The target was the Tudor-knot domain of chromatin modification-related protein EAF3 from Kluyveromyces lactis.

Target sequence: KCLCYHGPLLYEAKVLRVYDEKNQTITSKDYKDVSIDDEKVEFDRPPEHMRQGQCYFVHYQGWKSSWDEWVGLDRIR

Starting minibinder: SNLKYTVKELRAMFNDIQSRHDAGGDAREIADDAGDLQDILDDAMDEVVAAIRTAKGEELEEHKRYQAALHVIGPANPYIKLQAQALLQ

Modelled complex:
């Protein structure tokens, strides 16, 4: 679905979650526009230092899901 | 947490493989050792991800630093494995 830098190499990746910085919401295939402040929803939120911009939770194709991570727009091609 | 290796130990394992590759070492041994290290890194990532889910305070920050270090070491290792495997073909 996209290409994502992981260290010095560019990997094929899928975007699993999107953090919308303007609304401070997270969207995935299972939920849409859920506020990061909603304490009733249990999900991985982007690290606080990344919440000042758009970021994406990506899965690297061919890697175990434990390597999935939040990345900023600067790493996605 | 069940973290078997420190970041220092993981980096040393990678640096050894990198050094042997840079020196033109035995490609089969390098590919095999990089494969073994990849299994170790995968296990370490699984464990630290699980630990982050339950950790709080300084323990949580420690695990996050460990995870970040894995993302520095991890991408370089399969690159060396692939380069070594290419020399065997």
């Amino acid at each position: 679905k996209c290409l994502c830098y992981h260290g010095p190499l560019l990997y094929e990746a899928k975007v699993l979650r999107v953090y919308d910085e303007k609304n401070q919401t997270i969207t995935s295939k299972d939920y849409k526009d859920v506020s990061i402040d909603d304490e009733k929803v249990e999900f991985d939120r982007p690290p606080e230092h990344m919440r000042q911009g758009q970021c994406y939770f990506v899965h690297y194709q061919g890697w175990k899901s434990s390597w999935d991570e939040w990345v900023g727009l600067d790493r996605i091609r | 947490s069940n973290l078997k290796y420190t970041v220092k130990e993981l980096r040393a394992m990678f640096n050894d493989i990198q050094s042997r590759h840079d020196a033109g070492g035995d490609a089969r041994e390098i590919a095999d050792d990089a494969g073994d290290l990849q299994d170790i890194l995968d296990d370490a990532m699984d464990e630290v991800v699980a630990a982050i889910r339950t950790a709080k305070g300084e323990e949580l920050e420690e695990h996050k630093r460990y995870q970040a270090a894995l993302h520095v070491i991890g991408p370089a290792n399969p690159y060396i494995k692939l380069q070594a495997q290419a020399l065997l073909q």

Plausible as they may seem, all the structures and binding effects here were computed, not measured.

## M45S + D46N

Carrying M45S + D46N, the binder was predicted to attach less firmly than the starting design. In its second helix, Met45 had rested against target Ser66 and Trp67, while Asp46 had formed a salt bridge with target Lys64 and a hydrogen bond to Ser66. The mutant had no reliable bound position. Losing nonpolar surface, negative charge or both could have been responsible, and the start remained the working design.

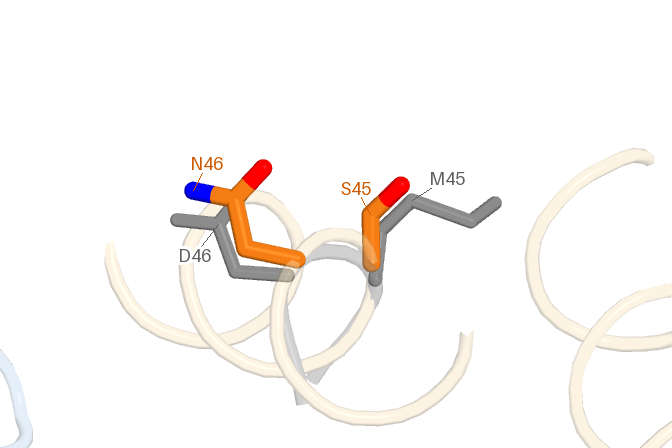
M45S + D46N, with the old binder overlaid on the new pose, old side chains gray and new ones orange; target residues, blue elsewhere, are too distant to appear. Dashes in these pictures mark polar contacts in a single prediction; the text goes by what most predictions agree on, which may be fewer bonds.

## H71R

The H71R mutant was predicted to bind more strongly. In the binder's third helix, His71 had hydrogen-bonded to target His6 and touched Trp67 and Glu69. Arginine instead hydrogen-bonded to the backbone of target Trp67 and Asp68, and lay against Glu69 in a salt bridge. Its reach and positive charge apparently suited this acidic patch, and H71R entered the working design.

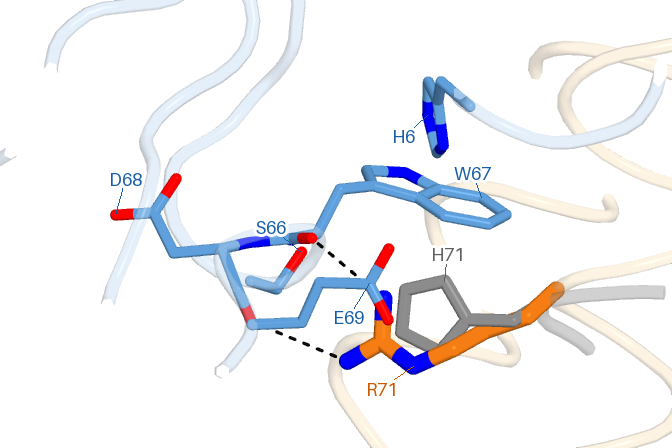
H71R beside target His6, Ser66, Trp67, Asp68 and Glu69.

## M45H

M45H in the binder was expected to lower affinity sharply. Methionine had lain across target Ser66 and Trp67, but with histidine no dependable complex emerged. This single change suggested that a rigid, polar ring was a poor replacement for a flexible, nonpolar chain beside the tryptophan. Met45 stayed.

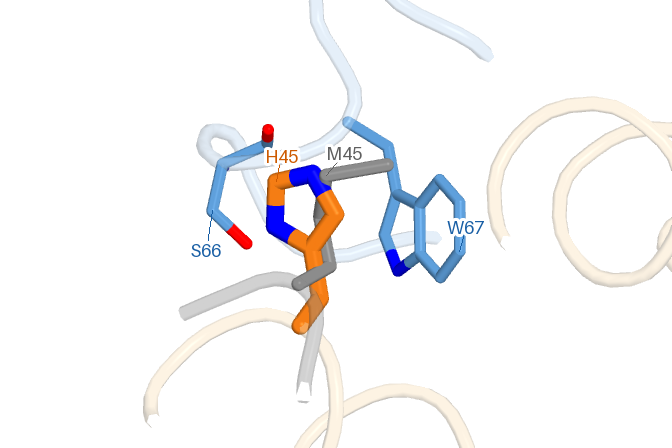
M45H with target Ser66 and Trp67.

## D42V + M45Y

Modelled with the target, the D42V + M45Y mutant seemed a far weaker binder and was dropped. Binder Asp42 had touched target Lys64 and hydrogen-bonded to Trp67, which Met45 also contacted. Valine's side chain cannot form hydrogen bonds, and tyrosine may have been too bulky, but without a trustworthy pose neither explanation could be checked.

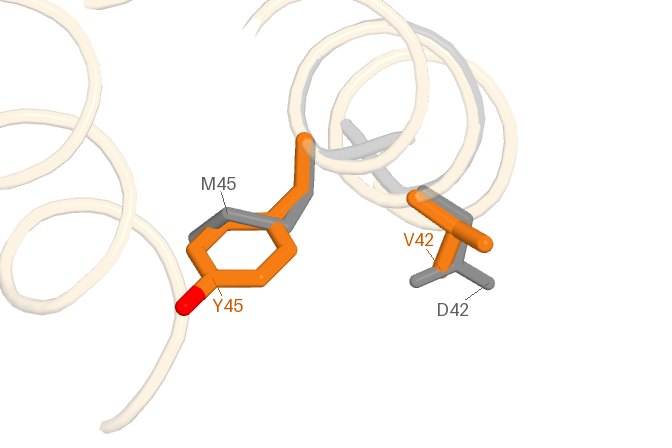
D42V + M45Y, with the old binder overlaid on the new pose and no target residue near enough to draw.

## Y79H

Carrying Y79H, the binder was predicted to attach less firmly, though with some doubt. Both tyrosine and histidine leaned on Leu9 in a target strand, and the mutant even added contacts from binder Arg71 to target His6 and from binder Pro75 to target Tyr11. The more polar histidine may simply have been a poorer partner for leucine. The working design was unchanged.

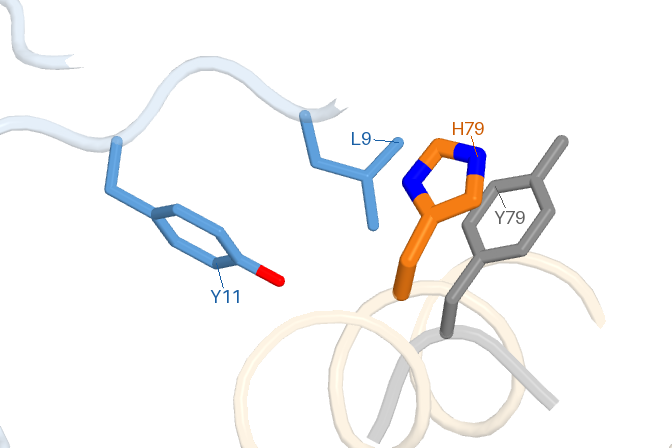
Y79H near target Leu9 and Tyr11.

## D42V + D46Y

The D42V + D46Y mutant was predicted to bind far less strongly and was set aside. Between them, the two binder aspartates had hydrogen-bonded to target Trp67 and Ser66 and paired with the charge of Lys64. With both replaced by uncharged side chains, the binder found no convincing position, plausibly because those polar links had helped align its second helix.

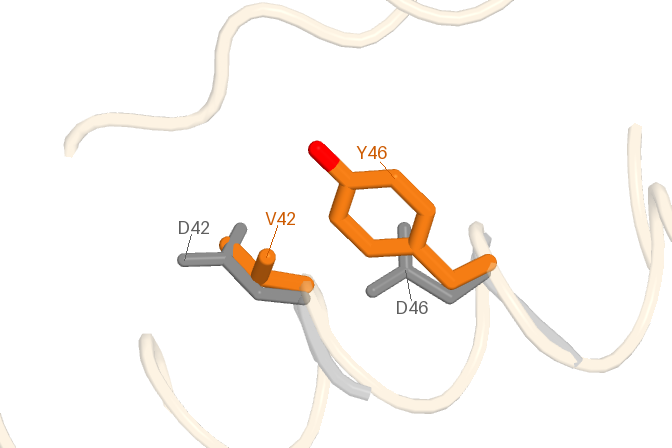
D42V + D46Y, with the old binder superimposed on the new pose and the target too distant to draw.

## R71N

R71N in the binder was expected to reduce affinity greatly. Arginine had reached target Glu69 and the backbone of Trp67 and Asp68, whereas asparagine gave no credible complex. Although asparagine can donate hydrogen bonds, it is short and neutral, and presumably could not serve the same partners. Arg71 was retained.

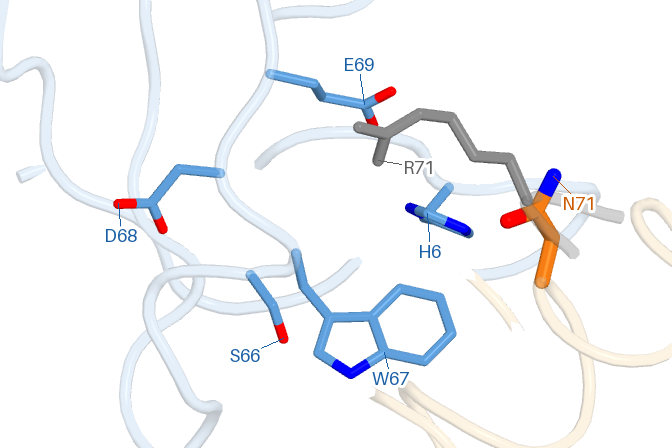
R71N with target His6, Ser66, Trp67, Asp68 and Glu69.

## D42V + G74V

In the modelling, the D42V + G74V mutant appeared a much weaker binder and was discarded. Its placement on the target was uncertain. One substitution removed the aspartate that had bonded to target Trp67, and the other added bulk where binder Gly74 had only grazed target Trp63 and Trp67. Every mutant containing D42V had fared badly, but each carried a second substitution, so its own effect remained unresolved.

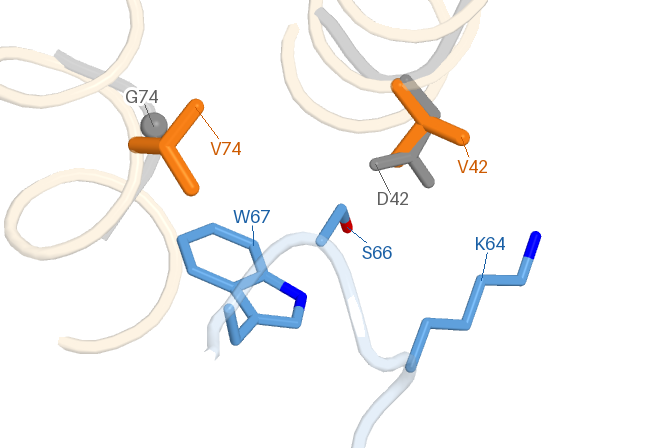
D42V + G74V, with the old binder overlaid on the new pose, near target Lys64, Ser66 and Trp67.

## M45T + P75H

Carrying M45T + P75H, the binder was predicted to hold the target less firmly. Thr45 still met target Ser66 and Trp67. Binder Pro75 had sat against target His6 and Gly7, with a backbone hydrogen bond to Tyr11, whereas histidine touched target Tyr5 and hydrogen-bonded to Glu69.

Elsewhere, binder Tyr79 and Leu82 gained contacts with target Pro8 and Leu9, respectively. However, binder Asp42 no longer rested on target Lys64, and binder Arg71 lost its bond to the target's Trp67 backbone. The new contacts apparently did not repay the losses, and neither substitution was kept.

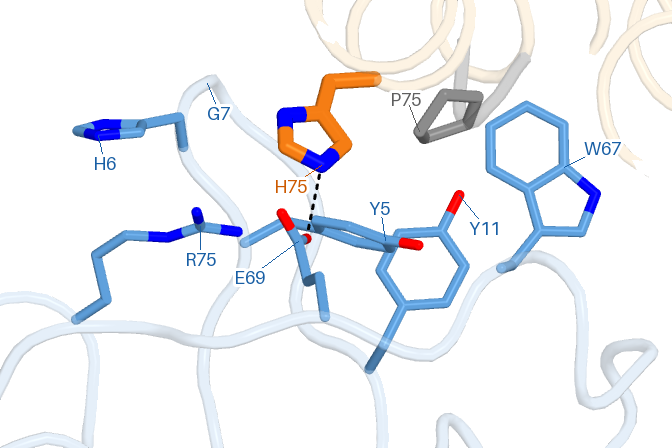
P75H among target residues including Tyr5, His6, Gly7, Tyr11 and Glu69.

## D46Y

The D46Y mutant was computed to bind much less strongly. Aspartate had supplied a salt bridge to target Lys64 and a hydrogen bond to Ser66, and replacing it alone was enough to leave no well-defined complex. A small acidic side chain evidently suited this spot better than a large aromatic one, so Asp46 stayed.

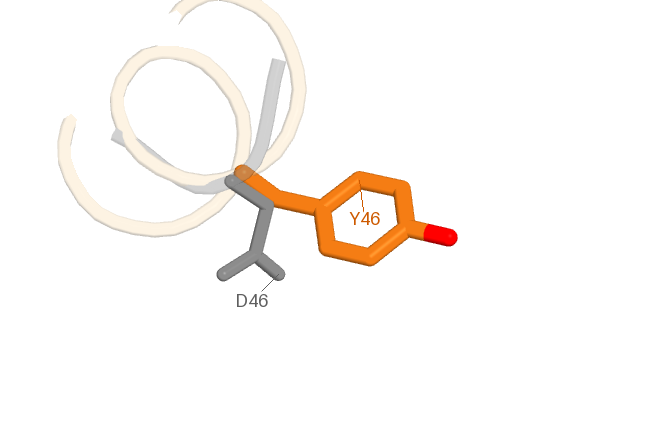
D46Y, with the old binder laid over the new pose and no target residue within drawing range.

## Y79F + I80V

Y79F + I80V in the binder was expected to lower affinity steeply, and the pair was rejected. Tyr79 had contacted target Leu9, while Ile80 had no lasting target partner. Removing just a hydroxyl and a methyl group left no reliable pose, which those contacts did not explain.

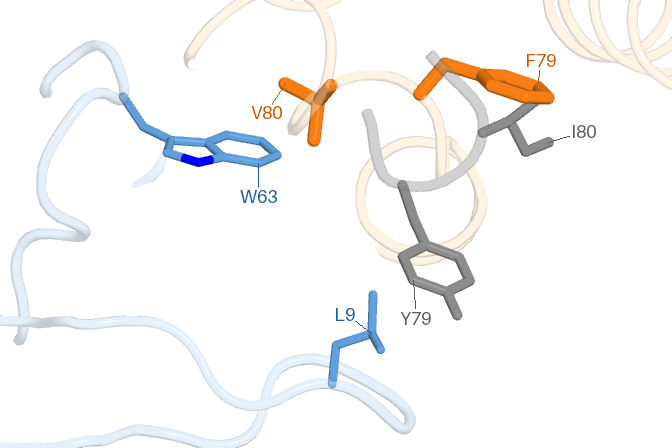
Y79F + I80V with target Leu9 and Trp63.

## Q38M + P78A

Modelled in complex with the target, the Q38M + P78A mutant seemed a far stronger binder. Gln38, in the binder's second helix, had only brushed target Trp63 and Trp67, but methionine settled against both. In the third helix, Ala78 kept proline's contact with Trp63, and neighbouring Tyr79 gained one with target Pro8.

Methionine's pliable, sulfur-containing chain suits aromatic faces, and alanine generally fits a helix better than proline. Either could have helped, and both joined the working design.

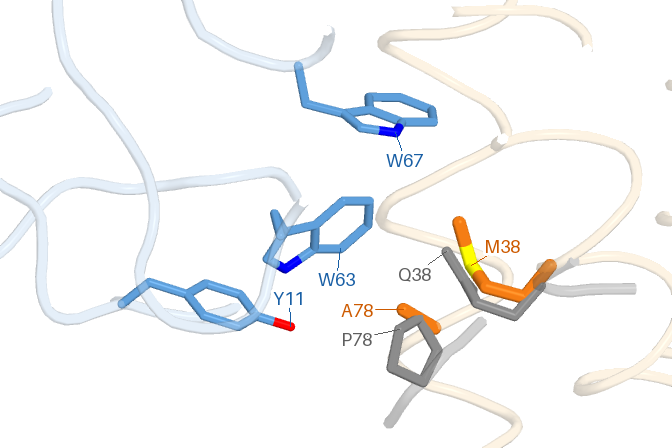
Q38M + P78A beside target Tyr11, Trp63 and Trp67.

## L3M + Y79L

Carrying L3M + Y79L, the binder was predicted to attach more firmly. Binder position 3, in a loop, made no persistent target contact before or after. Leu79 lay against target Pro8 and Leu9, as tyrosine had. An aliphatic side chain may have matched that nonpolar pair better, though its effect was not separated from that of L3M. Both were carried forward.

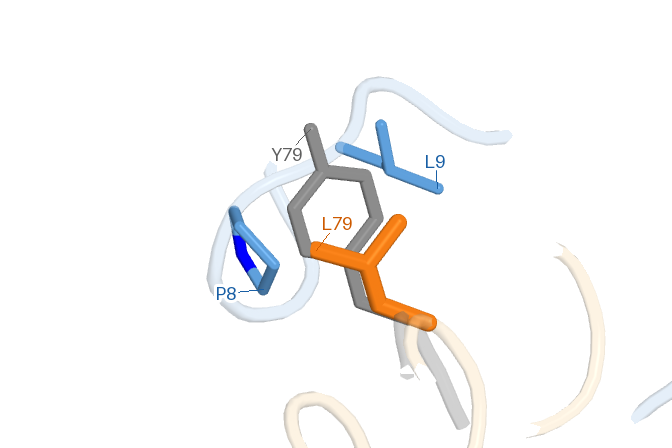
Y79L with target Pro8 and Leu9.

## M38W + D46N

The M38W + D46N mutant was predicted to bind far less strongly and was not kept. Binder Met38 had covered target Trp63 and Trp67, while binder Asp46 by now showed only its hydrogen bond to target Ser66. No convincing complex formed. Another tryptophan might have crowded the target's pair, although D46N had also appeared in an earlier unfavourable mutant.

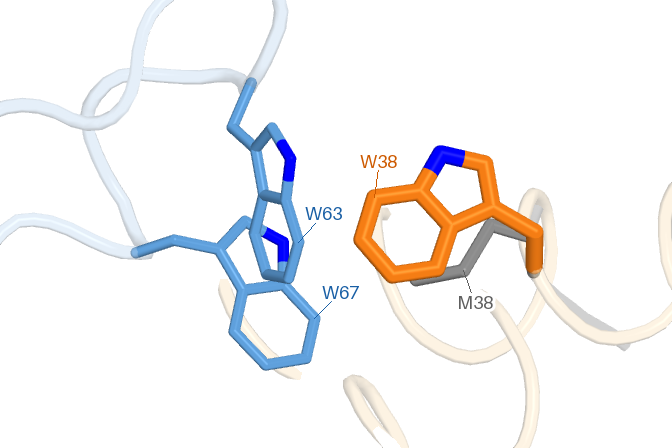
M38W with target Trp63 and Trp67.

## D26S + R53K

D26S + R53K in the binder was expected to leave affinity essentially intact. Neither aspartate nor serine at loop position 26 steadily engaged the target, and lysine at 53 gave up only arginine's glancing contact with target Phe43. Such peripheral changes seemed to matter little, and the working design stayed as it was.

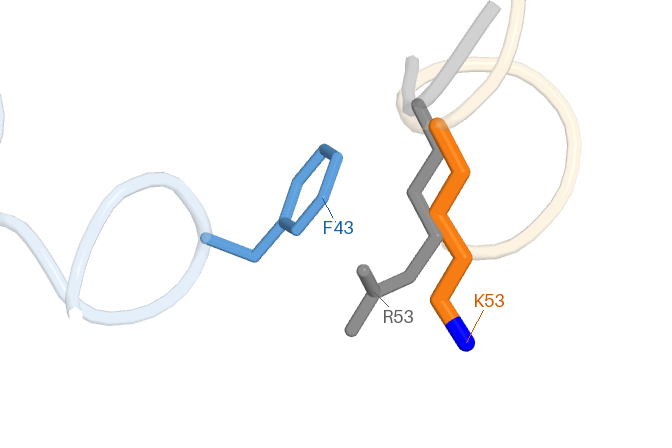
R53K near target Phe43.

## R53V + A78I

Modelled on the target, the R53V + A78I mutant seemed a far weaker binder and was dropped. Val53 lost the faint contact with target Phe43, while Ile78 still touched target Trp63. Binder Arg71 gained contact with target His6, and binder Pro75 traded target Gly7 for packing and a backbone hydrogen bond with Tyr11. Meanwhile, binder Leu41 and Val49 came away from target Trp67 and Ser66, respectively. The branched isoleucine may have tilted the second helix off the target, though R53V could also have contributed.

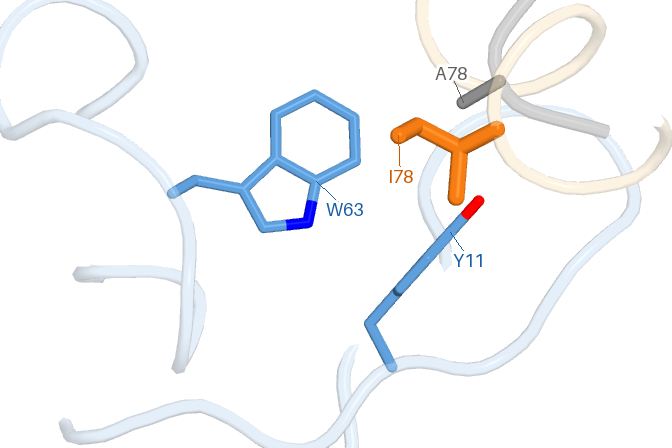
A78I beside target Tyr11 and Trp63.

## The design and its interface

The best design overall carried L3M + Q38M + H71R + P78A + Y79L. It had a confidently modelled interface and was predicted to bind far better than the start.

Final sequence: SNMKYTVKELRAMFNDIQSRHDAGGDAREIADDAGDLMDILDDAMDEVVAAIRTAKGEELEEHKRYQAALRVIGPANALIKLQAQALLQ

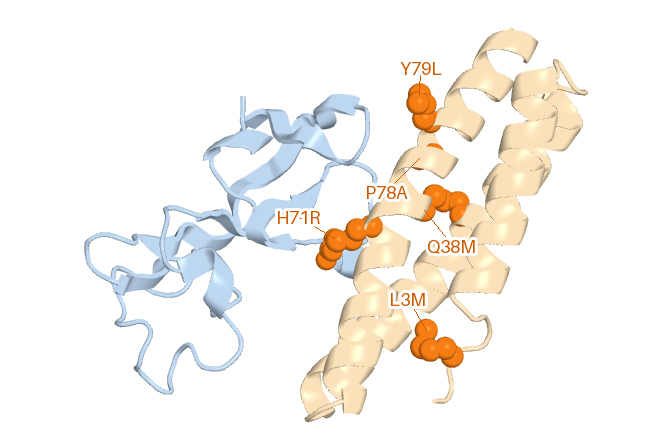
The whole final complex, with the target pale blue, the binder pale orange and side chains that differ from the start as orange spheres.

The predictions favoured nonpolar cover for the target's two tryptophans. Binder Met38 spanned both, Leu41, Met45 and Leu70 met Trp67, and the small Ala78 met Trp63. Alongside them, binder Val49 rested on target Ser66, binder Pro75 on target His6 and Gly7, and the aliphatic Leu79 on target Pro8 and Leu9. Around this patch, the favoured polar residues were aspartates at binder positions 42 and 46, hydrogen-bonding to target Trp67 and Ser66, and a long, positive arginine at 71, reaching target Glu69 and the nearby backbone.

The clearest things to avoid, on these predictions, were histidine at binder position 45, tyrosine at 46 and asparagine at 71, with histidine at 79 less certain. Valine at 42 and bulkier side chains at 38, 74, 75 or 78 also looked unfavourable, but were seen only in paired substitutions.